Antibody mutations against a DUF695 domain-containing protein

The target, a DUF695 domain-containing protein from unclassified Pelagibacteraceae: MNFVGTTTYEGTKKDADELYSMFKDDLAKCTSSFEWAHIREGKMIFIANVTDEEKFYALFEDQRSKDWNAKFNAKDEAWKLEKIM

The starting Fv, with heavy (HC) and light (LC) chains each numbered sequentially: VH: DVQLQESGPSLVKPSQTLSLTCSVTGDSITSDSWSWIRKFPGNRLEYMGYVSYTGSATYNPSLKSRISITRDTSKNQYYLDLNSVTTEDTATYYCANYKLEYWGQGTLVTVSA VL: DIVLTQSPATLSVTPGNSVSLSCRASQSIAFYLHWYQQKSHESPRLLIKAVQFRASGIPSRFSGSGSGTDFTLSINSVETEDFGMYFCQQNLNLIWTFGGGTKLEIK

Co-folded model of the target and the binder:
């Protein structure tokens, strides 16, 4: 795994499920592993092994992402990971 | 390949409506969202707004009451209407896709009496 | 609005030398920063996507770096075809904005 991120948003867990559903196939094209979970209502986390960074970054600029983020006032944070074990 | 071409008048009088057409070839306009951008004398670029792949539009707030961006999917075209123009609307107008990867050639529109 | 400030306004360079162009954002824009070239009588041309990714067909002498608020476009060994205007653009929040541009000209 080489990326982790969180999204805080003004919505329900169902709204986050819909976001994942919109991008599931696109994520499969640029990651060898993508896992995500609800932390709580209005916050979710992902961890991924990104194999194509350009395509992965492009998903954040996809109009569907922009529309979802605007609708739910979403705030994204992400970090690159270095494996230590 | 996707190609965009602006068309419309090169001279518009103050207080009139500036109307431009962008013709899109090489893809359906329903597969992307489509932008208008203008470049003023002095090299300042301004993003004007876009029409979404769903047909809805979003506008630069500075233009909100004067701007309309629409599309005609049967002609594969989208349009800019800018009302109540002044000489400060003199610029080169560009059409482009949502991510600003494909641009038209641009059309100079002069607003003058 | 997010303001992008480009410096210098004009950069004079002898072909073969390397240059760096600066773009600063009025607030953090993460990686939502893109670079465009515009030569006289031409449309803007996308050079660099998301800070660091060269667009298709862009020579490797162009590179981008930075994050947050400070971004740099680097051109190694400037060629005569590189002279023109360079703009940065942000797409974090609507309304999307452009920098004021840097004119790259022959010294």
């Amino acid at each position: 795994m080489n990326f982790v991120g969180t999204t805080t948003y003004e919505g329900t867990k169902k709204d986050a499920d819909e976001l994942y559903s919109m991008f599931k196939d696109d994520l499969a094209k640029c990651t060898s592993s993508f896992e995500w979970a609800h932390i709580r209502e209005g916050k979710m986390i992902f961890i991924a092994n990104v194999t194509d960074e350009e395509k992965f970054y492009a998903l954040f600029e996809d109009q569907r992402s922009k529309d979802w983020n605007a609708k739910f006032n979403a705030k994204d944070e992400a970090w690159k990971l270095e494996k230590i074990m | 390949d996707v190609q965009l071409q602006e068309s419309g008048p090169s001279l518009v009088k103050p207080s009139q409506t500036l109307s431009l057409t962008c013709s899109v070839t090489g893809d359906s306009i329903t597969s992307d969202s489509w932008s208008w951008i203008r470049k003023f004398p002095g090299n300042r670029l301004e993003y004007m707004g876009y029409v979404s792949y769903t047909g809805s539009a979003t506008y630069n707030p500075s233009l909100k009451s004067r701007i309309s961006i629409t599309r005609d999917t049967s002609k594969n075209q989208y349009y800019l209407d800018l009302n109540s123009v002044t000489t400060e609307d003199t610029a080169t107008y560009y059409c482009a896709n949502y991510k600003l990867e494909y641009w038209g050639q641009g059309t100079l529109v002069t607003v003058s009496a | 609005d997010i303001v992008l400030t480009q410096s210098p306004a004009t950069l004079s360079v002898t072909p073969g030398n390397s240059v760096s162009l600066s773009c600063r954002a009025s607030q953090s824009i993460a990686f939502y920063l893109h670079w465009y070239q515009q030569k006289s009588h031409e449309s803007p041309r996308l050079l660099i996507k998301a800070v660091q990714f060269r667009a298709s067909g862009i020579p490797s002498r162009f590179s981008g770096s930075g994050s947050g608020t400070d971004f740099t476009l680097s051109i190694n060994s400037v060629e005569t075809e590189d002279f023109g205007m360079y703009f940065c653009q942000q797409n974090l929040n609507l309304i999307w904005t452009f920098g004021g541009g840097t004119k790259l000209e022959i010294k």

Every structure and effect here comes from comparing computed models, not from measurement.

Problem. Does predicted binding get worse or better with LC p.Asn91Gln?

Solution. Worse, most likely. In CDR-L3, LC Asn91 hydrogen-bonds to target Glu61 and, through its backbone, to target Lys66. Glutamine keeps only the backbone bond, suggesting that its extra methylene misplaces the amide. The starting design remains the incumbent, the best so far.

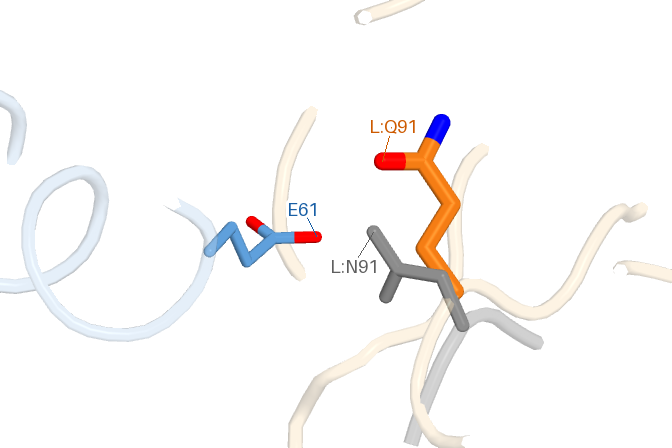
LC p.Asn91Gln near target Glu61, with the old side chain gray, the new one orange and target residues blue. These views use one predicted model apiece and draw its polar contacts as dashes; the description keeps to bonds found in a majority of the models.

Problem. What verdict would you give HC p.Tyr98Phe with LC p.Tyr32Phe?

Solution. Unfavourable; predicted binding goes down. In CDR-H3, HC Phe98 keeps tyrosine's packing on target Gln63 and adds target Lys66. In CDR-L1, LC Phe32 still lies against target Phe60 and Glu61 but loses Lys66. Either hydroxyl may matter in these polar surroundings.

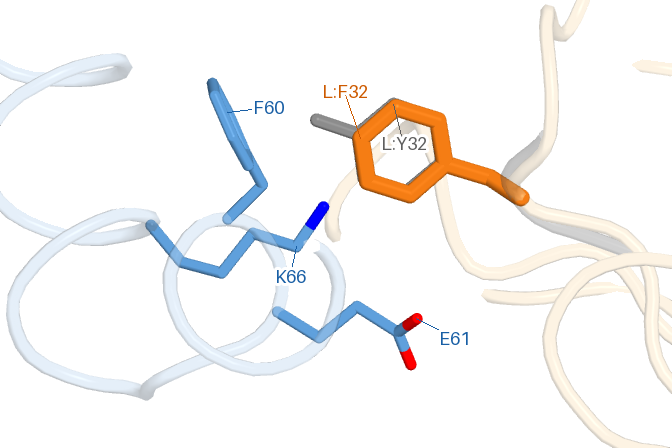
LC p.Tyr32Phe with target Phe60, Glu61 and Lys66.

Problem. Is HC p.Tyr98Pro expected to be affinity-enhancing or affinity-reducing?

Solution. Expected to be reducing. Proline hardly reaches target Gln63, which the tyrosine ring covered. HC Ser33 trades its hydrogen bond to Gln63 for packing, and HC Lys99 leaves target Glu61. New contacts with target Arg64 and Ala70 apparently cannot make up for a smaller side chain and an altered loop.

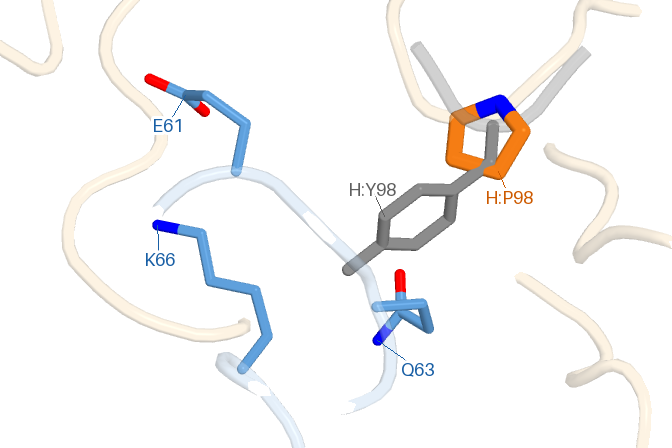
HC p.Tyr98Pro with target Glu61, Gln63 and Lys66.

Problem. Can I order LC p.Tyr32Arg without worrying about losing binding?

Solution. No, predicted binding drops. Arginine forms a salt bridge with target Glu61 and a hydrogen bond to the backbone of target Phe60. However, it brings positive charge close to target Lys66, where tyrosine simply packed, and LC His34 loses its hydrogen bond to Glu61. Those costs plausibly outweigh the gains.

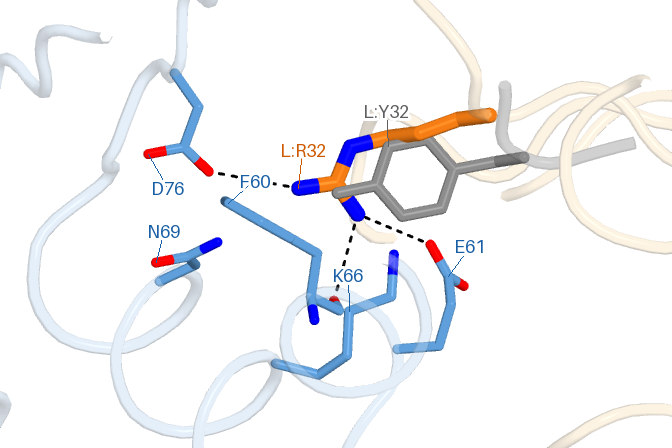
LC p.Tyr32Arg with target Phe60, Glu61 and Lys66.

Problem. Does predicted binding get worse or better with HC p.Ser52Leu, HC p.Tyr53His and LC p.Phe31Ile?

Solution. Much worse, most likely. In the incumbent's CDR-H2, HC Ser52 grazes target Gln63 and HC Tyr53 rests on it, while LC Phe31 in CDR-L1 packs against target Tyr57 and Phe60. Giving up those large rings may hurt, but the variant cannot be placed reliably and no single mutation can be blamed.

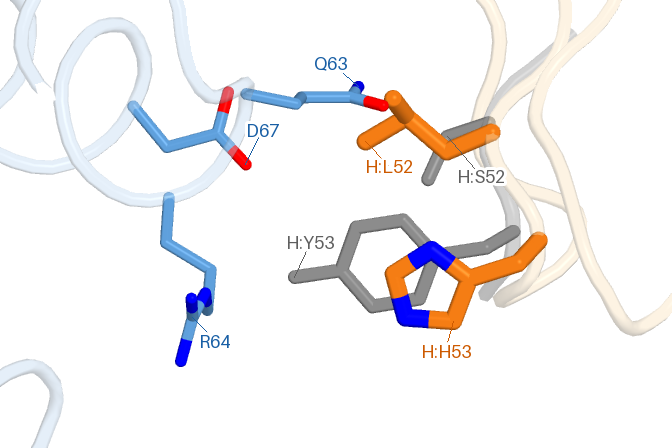
HC p.Tyr53His and p.Ser52Leu, laid onto the incumbent's pose, with target Gln63, Arg64 and Asp67.

Problem. What verdict would you give HC p.Tyr98Trp, HC p.Lys99Ala and LC p.Tyr32Phe?

Solution. Strongly unfavourable; predicted binding falls sharply. The original residues all touch the target around Glu61 and Gln63. Alanine lacks the reach and charge that suit HC Lys99 to Glu61, but with no dependable model of the complex, that explanation is tentative.

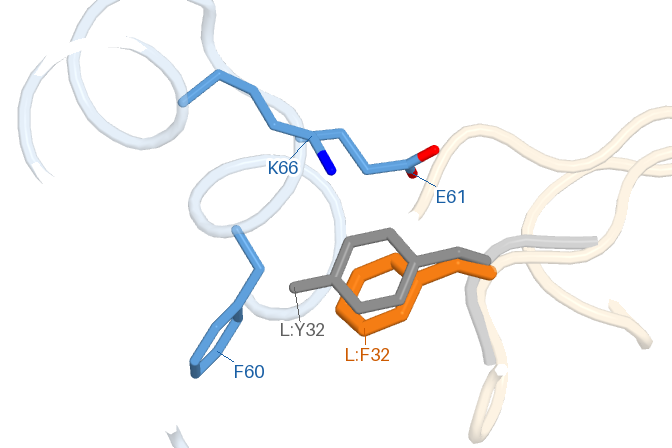
LC p.Tyr32Phe, laid onto the incumbent's pose, with target Phe60, Glu61 and Lys66.

Problem. Is LC p.Tyr32Phe with LC p.Asn91His expected to enhance or reduce affinity?

Solution. Expected to reduce it. Histidine preserves asparagine's hydrogen bonds and adds packing on target Glu61. Yet LC Phe32 again loses target Lys66, and HC Lys99 slips off Glu61. Keeping the bonds at LC position 91 is evidently not enough, though either mutation could be responsible.

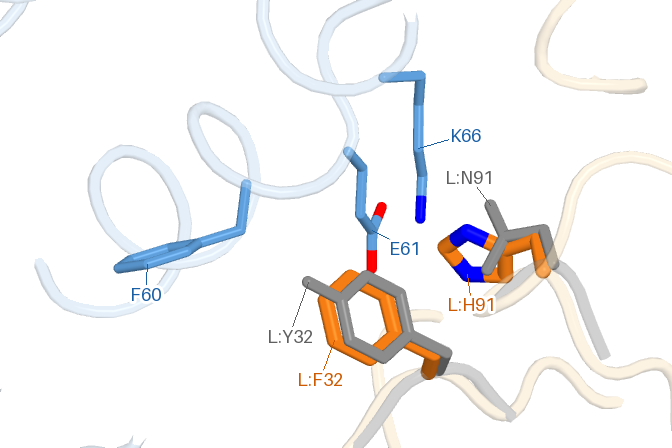
LC p.Tyr32Phe and p.Asn91His with target Phe60, Glu61 and Lys66.

Problem. Can I order LC p.Phe31Glu without risking binding?

Solution. No, predicted binding drops steeply, and the binder's position becomes uncertain. LC Phe31 lies against target Tyr57 and Phe60, an aromatic patch on a helical surface rich in glutamates. A carboxylate probably both forfeits ring packing and meets repulsion.

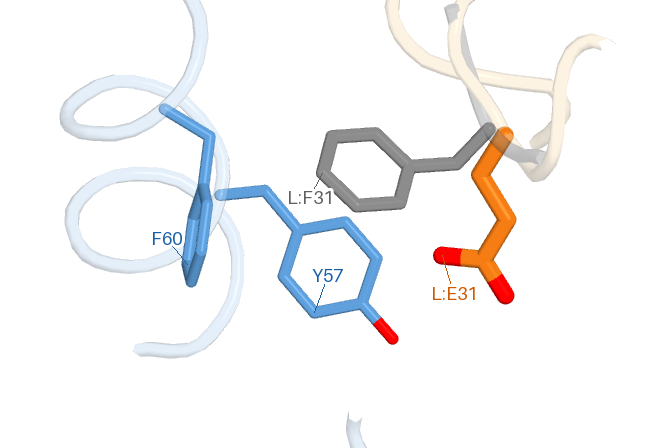
LC p.Phe31Glu, laid onto the incumbent's pose, with target Tyr57 and Phe60.

Problem. Does predicted binding get worse or better with HC p.Lys99His and LC p.Phe53Tyr?

Solution. Far worse, most likely. HC Lys99 lies along target Glu61, and LC Phe53 in CDR-L2 covers target Glu53, Glu54 and Tyr57. Histidine is shorter than lysine and mostly neutral, while tyrosine adds a hydroxyl to accommodate. No trustworthy arrangement emerges to show which matters.

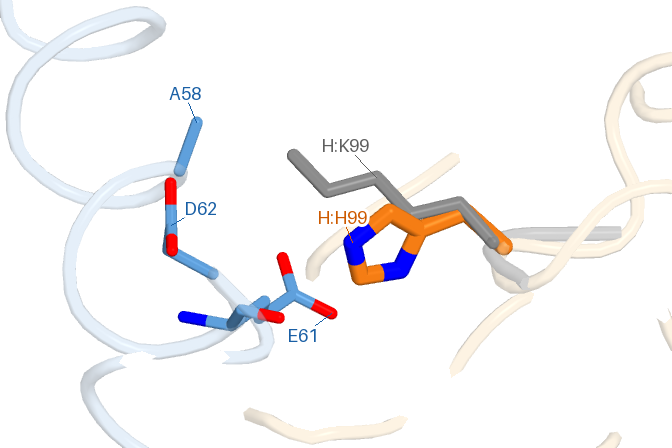
HC p.Lys99His, laid onto the incumbent's pose, with target Ala58, Glu61 and Asp62.

Problem. What verdict would you give LC p.Trp96Thr?

Solution. Favourable; predicted binding goes up. Neither residue at this CDR-L3 position makes lasting contact with the target, so the effect seems indirect: removing bulk may let neighbouring loops resettle. HC Tyr50 now packs on and hydrogen-bonds to target Gln63, and LC Leu94 takes over packing on target Lys66 from LC Tyr32. This variant becomes the incumbent.

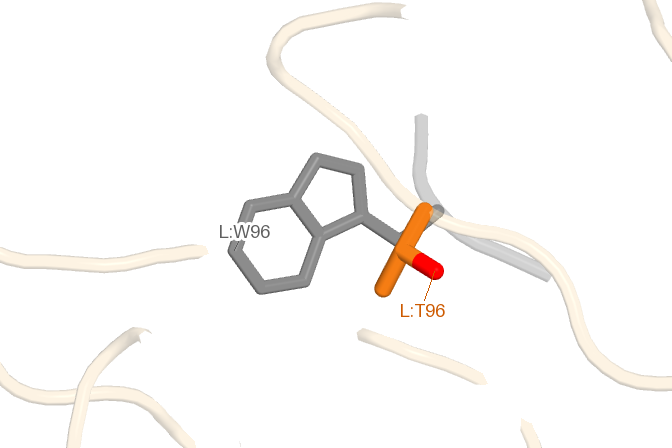
LC p.Trp96Thr, with no target residue close enough to draw.

Problem. Is HC p.Lys99Trp with LC p.Phe31Tyr expected to enhance or reduce affinity?

Solution. Expected to reduce it. Tryptophan spreads beyond target Glu61 onto Ala58 and Asp62, and HC Tyr98 gains a hydrogen bond to the Glu61 backbone, but a positive charge is gone from an acidic spot. LC Tyr31 keeps target Tyr57 and loses Phe60. CDR-L3 also gives up the LC Leu92 backbone bond to target Lys66 and its packing on target Ala70. The losses appear to dominate.

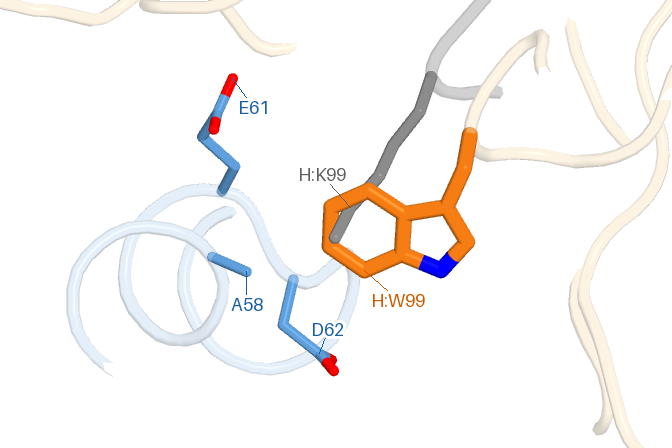
HC p.Lys99Trp with target Ala58, Glu61 and Asp62.

Problem. Can I order HC p.Tyr50Asn, HC p.Tyr98Phe and LC p.Phe31Val together without losing binding?

Solution. No, predicted binding falls a long way, leaving no credible docked structure. Both tyrosines engage target Gln63 in the incumbent. Asparagine may be too short to replace HC Tyr50, and valine too small to span target Tyr57 and Phe60, but their effects cannot be separated.

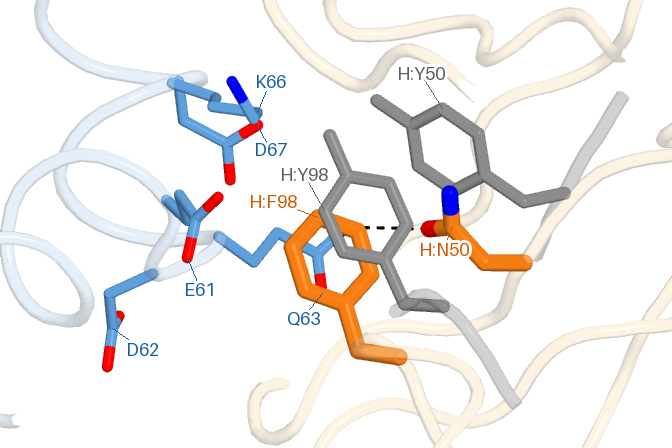
HC p.Tyr98Phe and p.Tyr50Asn with target Gln63, Lys66 and Asp67.

Problem. Does predicted binding get worse or better with HC p.Ser52Ile and HC p.Thr54Ser?

Solution. Better, most likely. Isoleucine packs on target Gln63, where serine had no stable contact, while HC position 54 stays clear of the target. HC Tyr50 and Tyr53 leave Gln63, with Tyr50 now hydrogen-bonding to target Asp67, and HC Lys99 bonds to the backbone of target Ala58. The branched side chain may fill space that serine left open, though it is not tested alone. Both mutations join the incumbent.

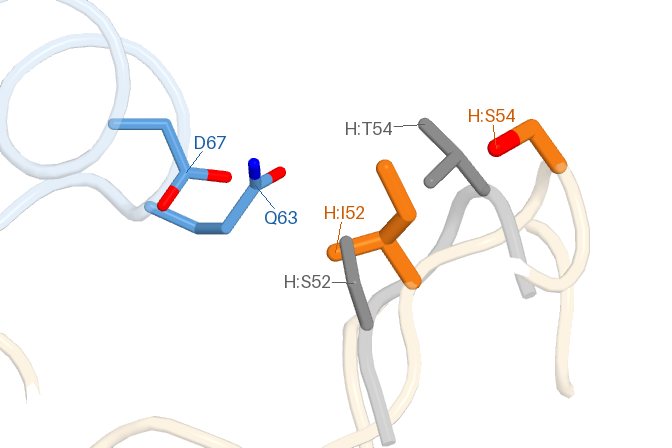
HC p.Ser52Ile and p.Thr54Ser with target Gln63 and Asp67.

Problem. What verdict would you give HC p.Ile52Tyr with LC p.Tyr32Gln?

Solution. Strongly unfavourable; predicted binding goes well down. HC Tyr52 still packs on target Gln63, and HC Tyr50 returns to it. LC Gln32 keeps target Glu61 and hydrogen-bonds to Lys66, but abandons Phe60. HC Lys99 loses both target Ala58 and Glu61. The new polar bonds seem a poor exchange for ring packing and the lysine's grip.

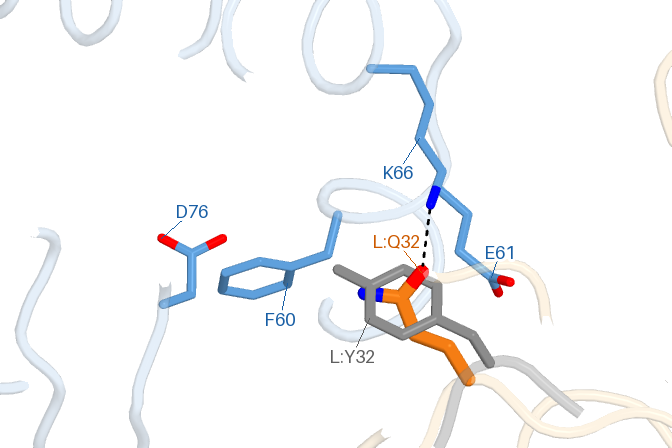
LC p.Tyr32Gln with target Phe60, Glu61 and Lys66.

Problem. Is LC p.Tyr32Glu with LC p.Asn91Gly expected to enhance or reduce affinity?

Solution. Expected to reduce it greatly. LC Glu32 loses target Phe60 and sets a negative charge beside target Glu61. Glycine keeps the backbone bond to target Lys66 but has no side chain to bond with Glu61. HC Lys99 also lets go of the target, although HC Ser33 bonds to target Gln63. Glu61 thus loses partners while probably being repelled.

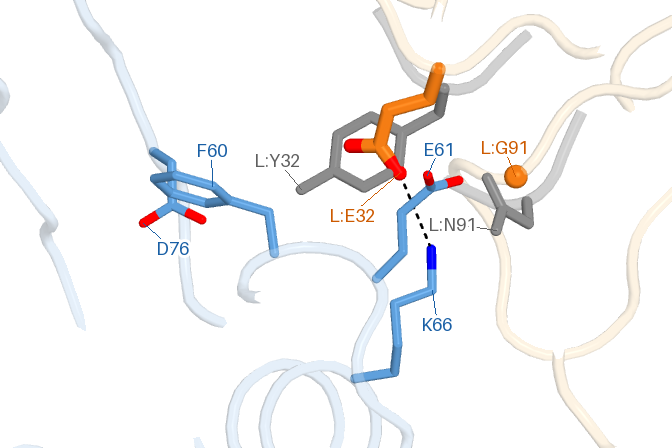
LC p.Tyr32Glu and p.Asn91Gly with target Phe60, Glu61 and Lys66.

Problem. Can I order HC p.Ile52Ser, HC p.Tyr98Trp and LC p.Asn93Gly together without losing binding?

Solution. No, predicted binding drops. Restoring serine removes isoleucine's packing on target Gln63, and the hydrogen bonds to target Asp67 and Ala58 disappear. In CDR-L3, LC Gly93 loses asparagine's backbone bond to target Lys66, perhaps through added flexibility. HC Trp98 covers both Gln63 and Lys66, and neighbours add contacts there, apparently without compensating.

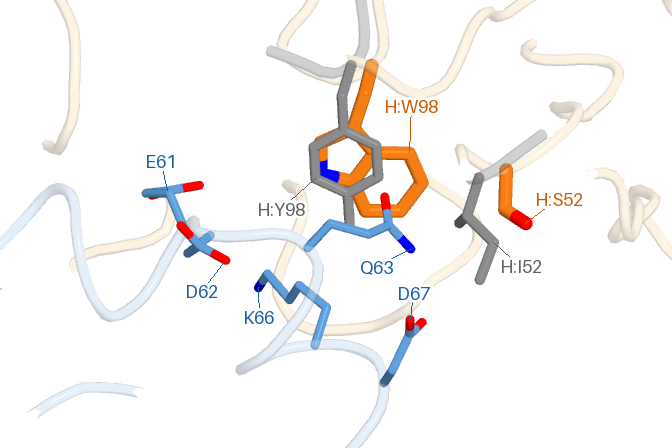
HC p.Tyr98Trp and p.Ile52Ser with target Gln63, Lys66 and Asp67.

Problem. Does predicted binding get worse or better with HC p.Glu101Arg, LC p.Val51Phe and LC p.Gln52Lys?

Solution. Better, most likely. In CDR-L2, LC Gln52 only brushed target Glu53 and Tyr57; lysine forms a salt bridge with Glu53, despite approaching target Lys80 on a strand. LC Phe51 just skims Tyr57. HC Arg101 in CDR-H3, like the glutamate it replaces, makes no persistent contact, though its charge may suit this acidic face. The salt bridge is the most visible gain, but no mutation is isolated. All three are carried forward.

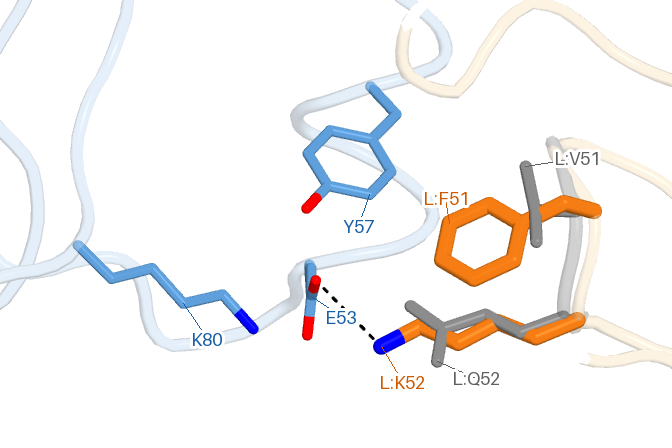
LC p.Gln52Lys and p.Val51Phe with target Glu53, Tyr57 and Lys80.

The best design overall carries HC p.Ser52Ile, p.Thr54Ser and p.Glu101Arg with LC p.Val51Phe, p.Gln52Lys and p.Trp96Thr. Its interface is confidently modelled, and it is predicted to bind far better than the starting Fv.

Its sequence: VH: DVQLQESGPSLVKPSQTLSLTCSVTGDSITSDSWSWIRKFPGNRLEYMGYVIYSGSATYNPSLKSRISITRDTSKNQYYLDLNSVTTEDTATYYCANYKLRYWGQGTLVTVSA VL: DIVLTQSPATLSVTPGNSVSLSCRASQSIAFYLHWYQQKSHESPRLLIKAFKFRASGIPSRFSGSGSGTDFTLSINSVETEDFGMYFCQQNLNLITTFGGGTKLEIK

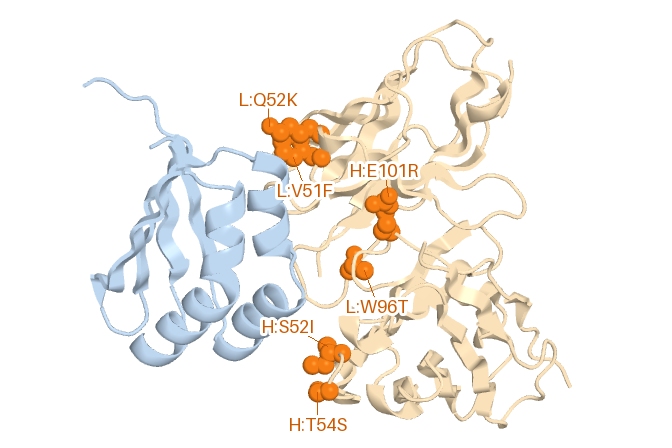
The final complex, with the target pale blue, the binder pale orange and side chains that differ from the start as orange spheres.

The predictions favour a binder that meets the target's mostly helical stretch from Glu53 to Ala70 with rings and well-placed positive charges. Target Tyr57 and Phe60 suit aromatic partners: LC Phe31 for both, LC Phe53 for Tyr57 and LC Tyr32 for Phe60. Target Glu61 suits hydrogen-bond donors of the right reach, LC His34 and Asn91, with HC Lys99 alongside. Target Glu53 and Glu54 pair with LC Lys52 and framework LC Lys49.

Further along, the models favour packing on target Gln63 from HC Ile52 and Tyr98, a hydrogen bond from HC Tyr50 to target Asp67, and the backbone of LC residues 91 to 93 holding target Lys66. LC Leu94 covers target Lys66 and Ala70, and threonine is preferred to tryptophan at nearby LC position 96.

The predictions argue against acidic residues at LC positions 31 and 32, arginine at LC 32 beside target Lys66, glutamine at LC 91 and proline at HC 98. Every variant replacing LC Phe31, LC Tyr32, HC Tyr98 or HC Lys99 fares worse, though often alongside other mutations. The predicted gains come from positions that previously made little or no contact, with that core left in place.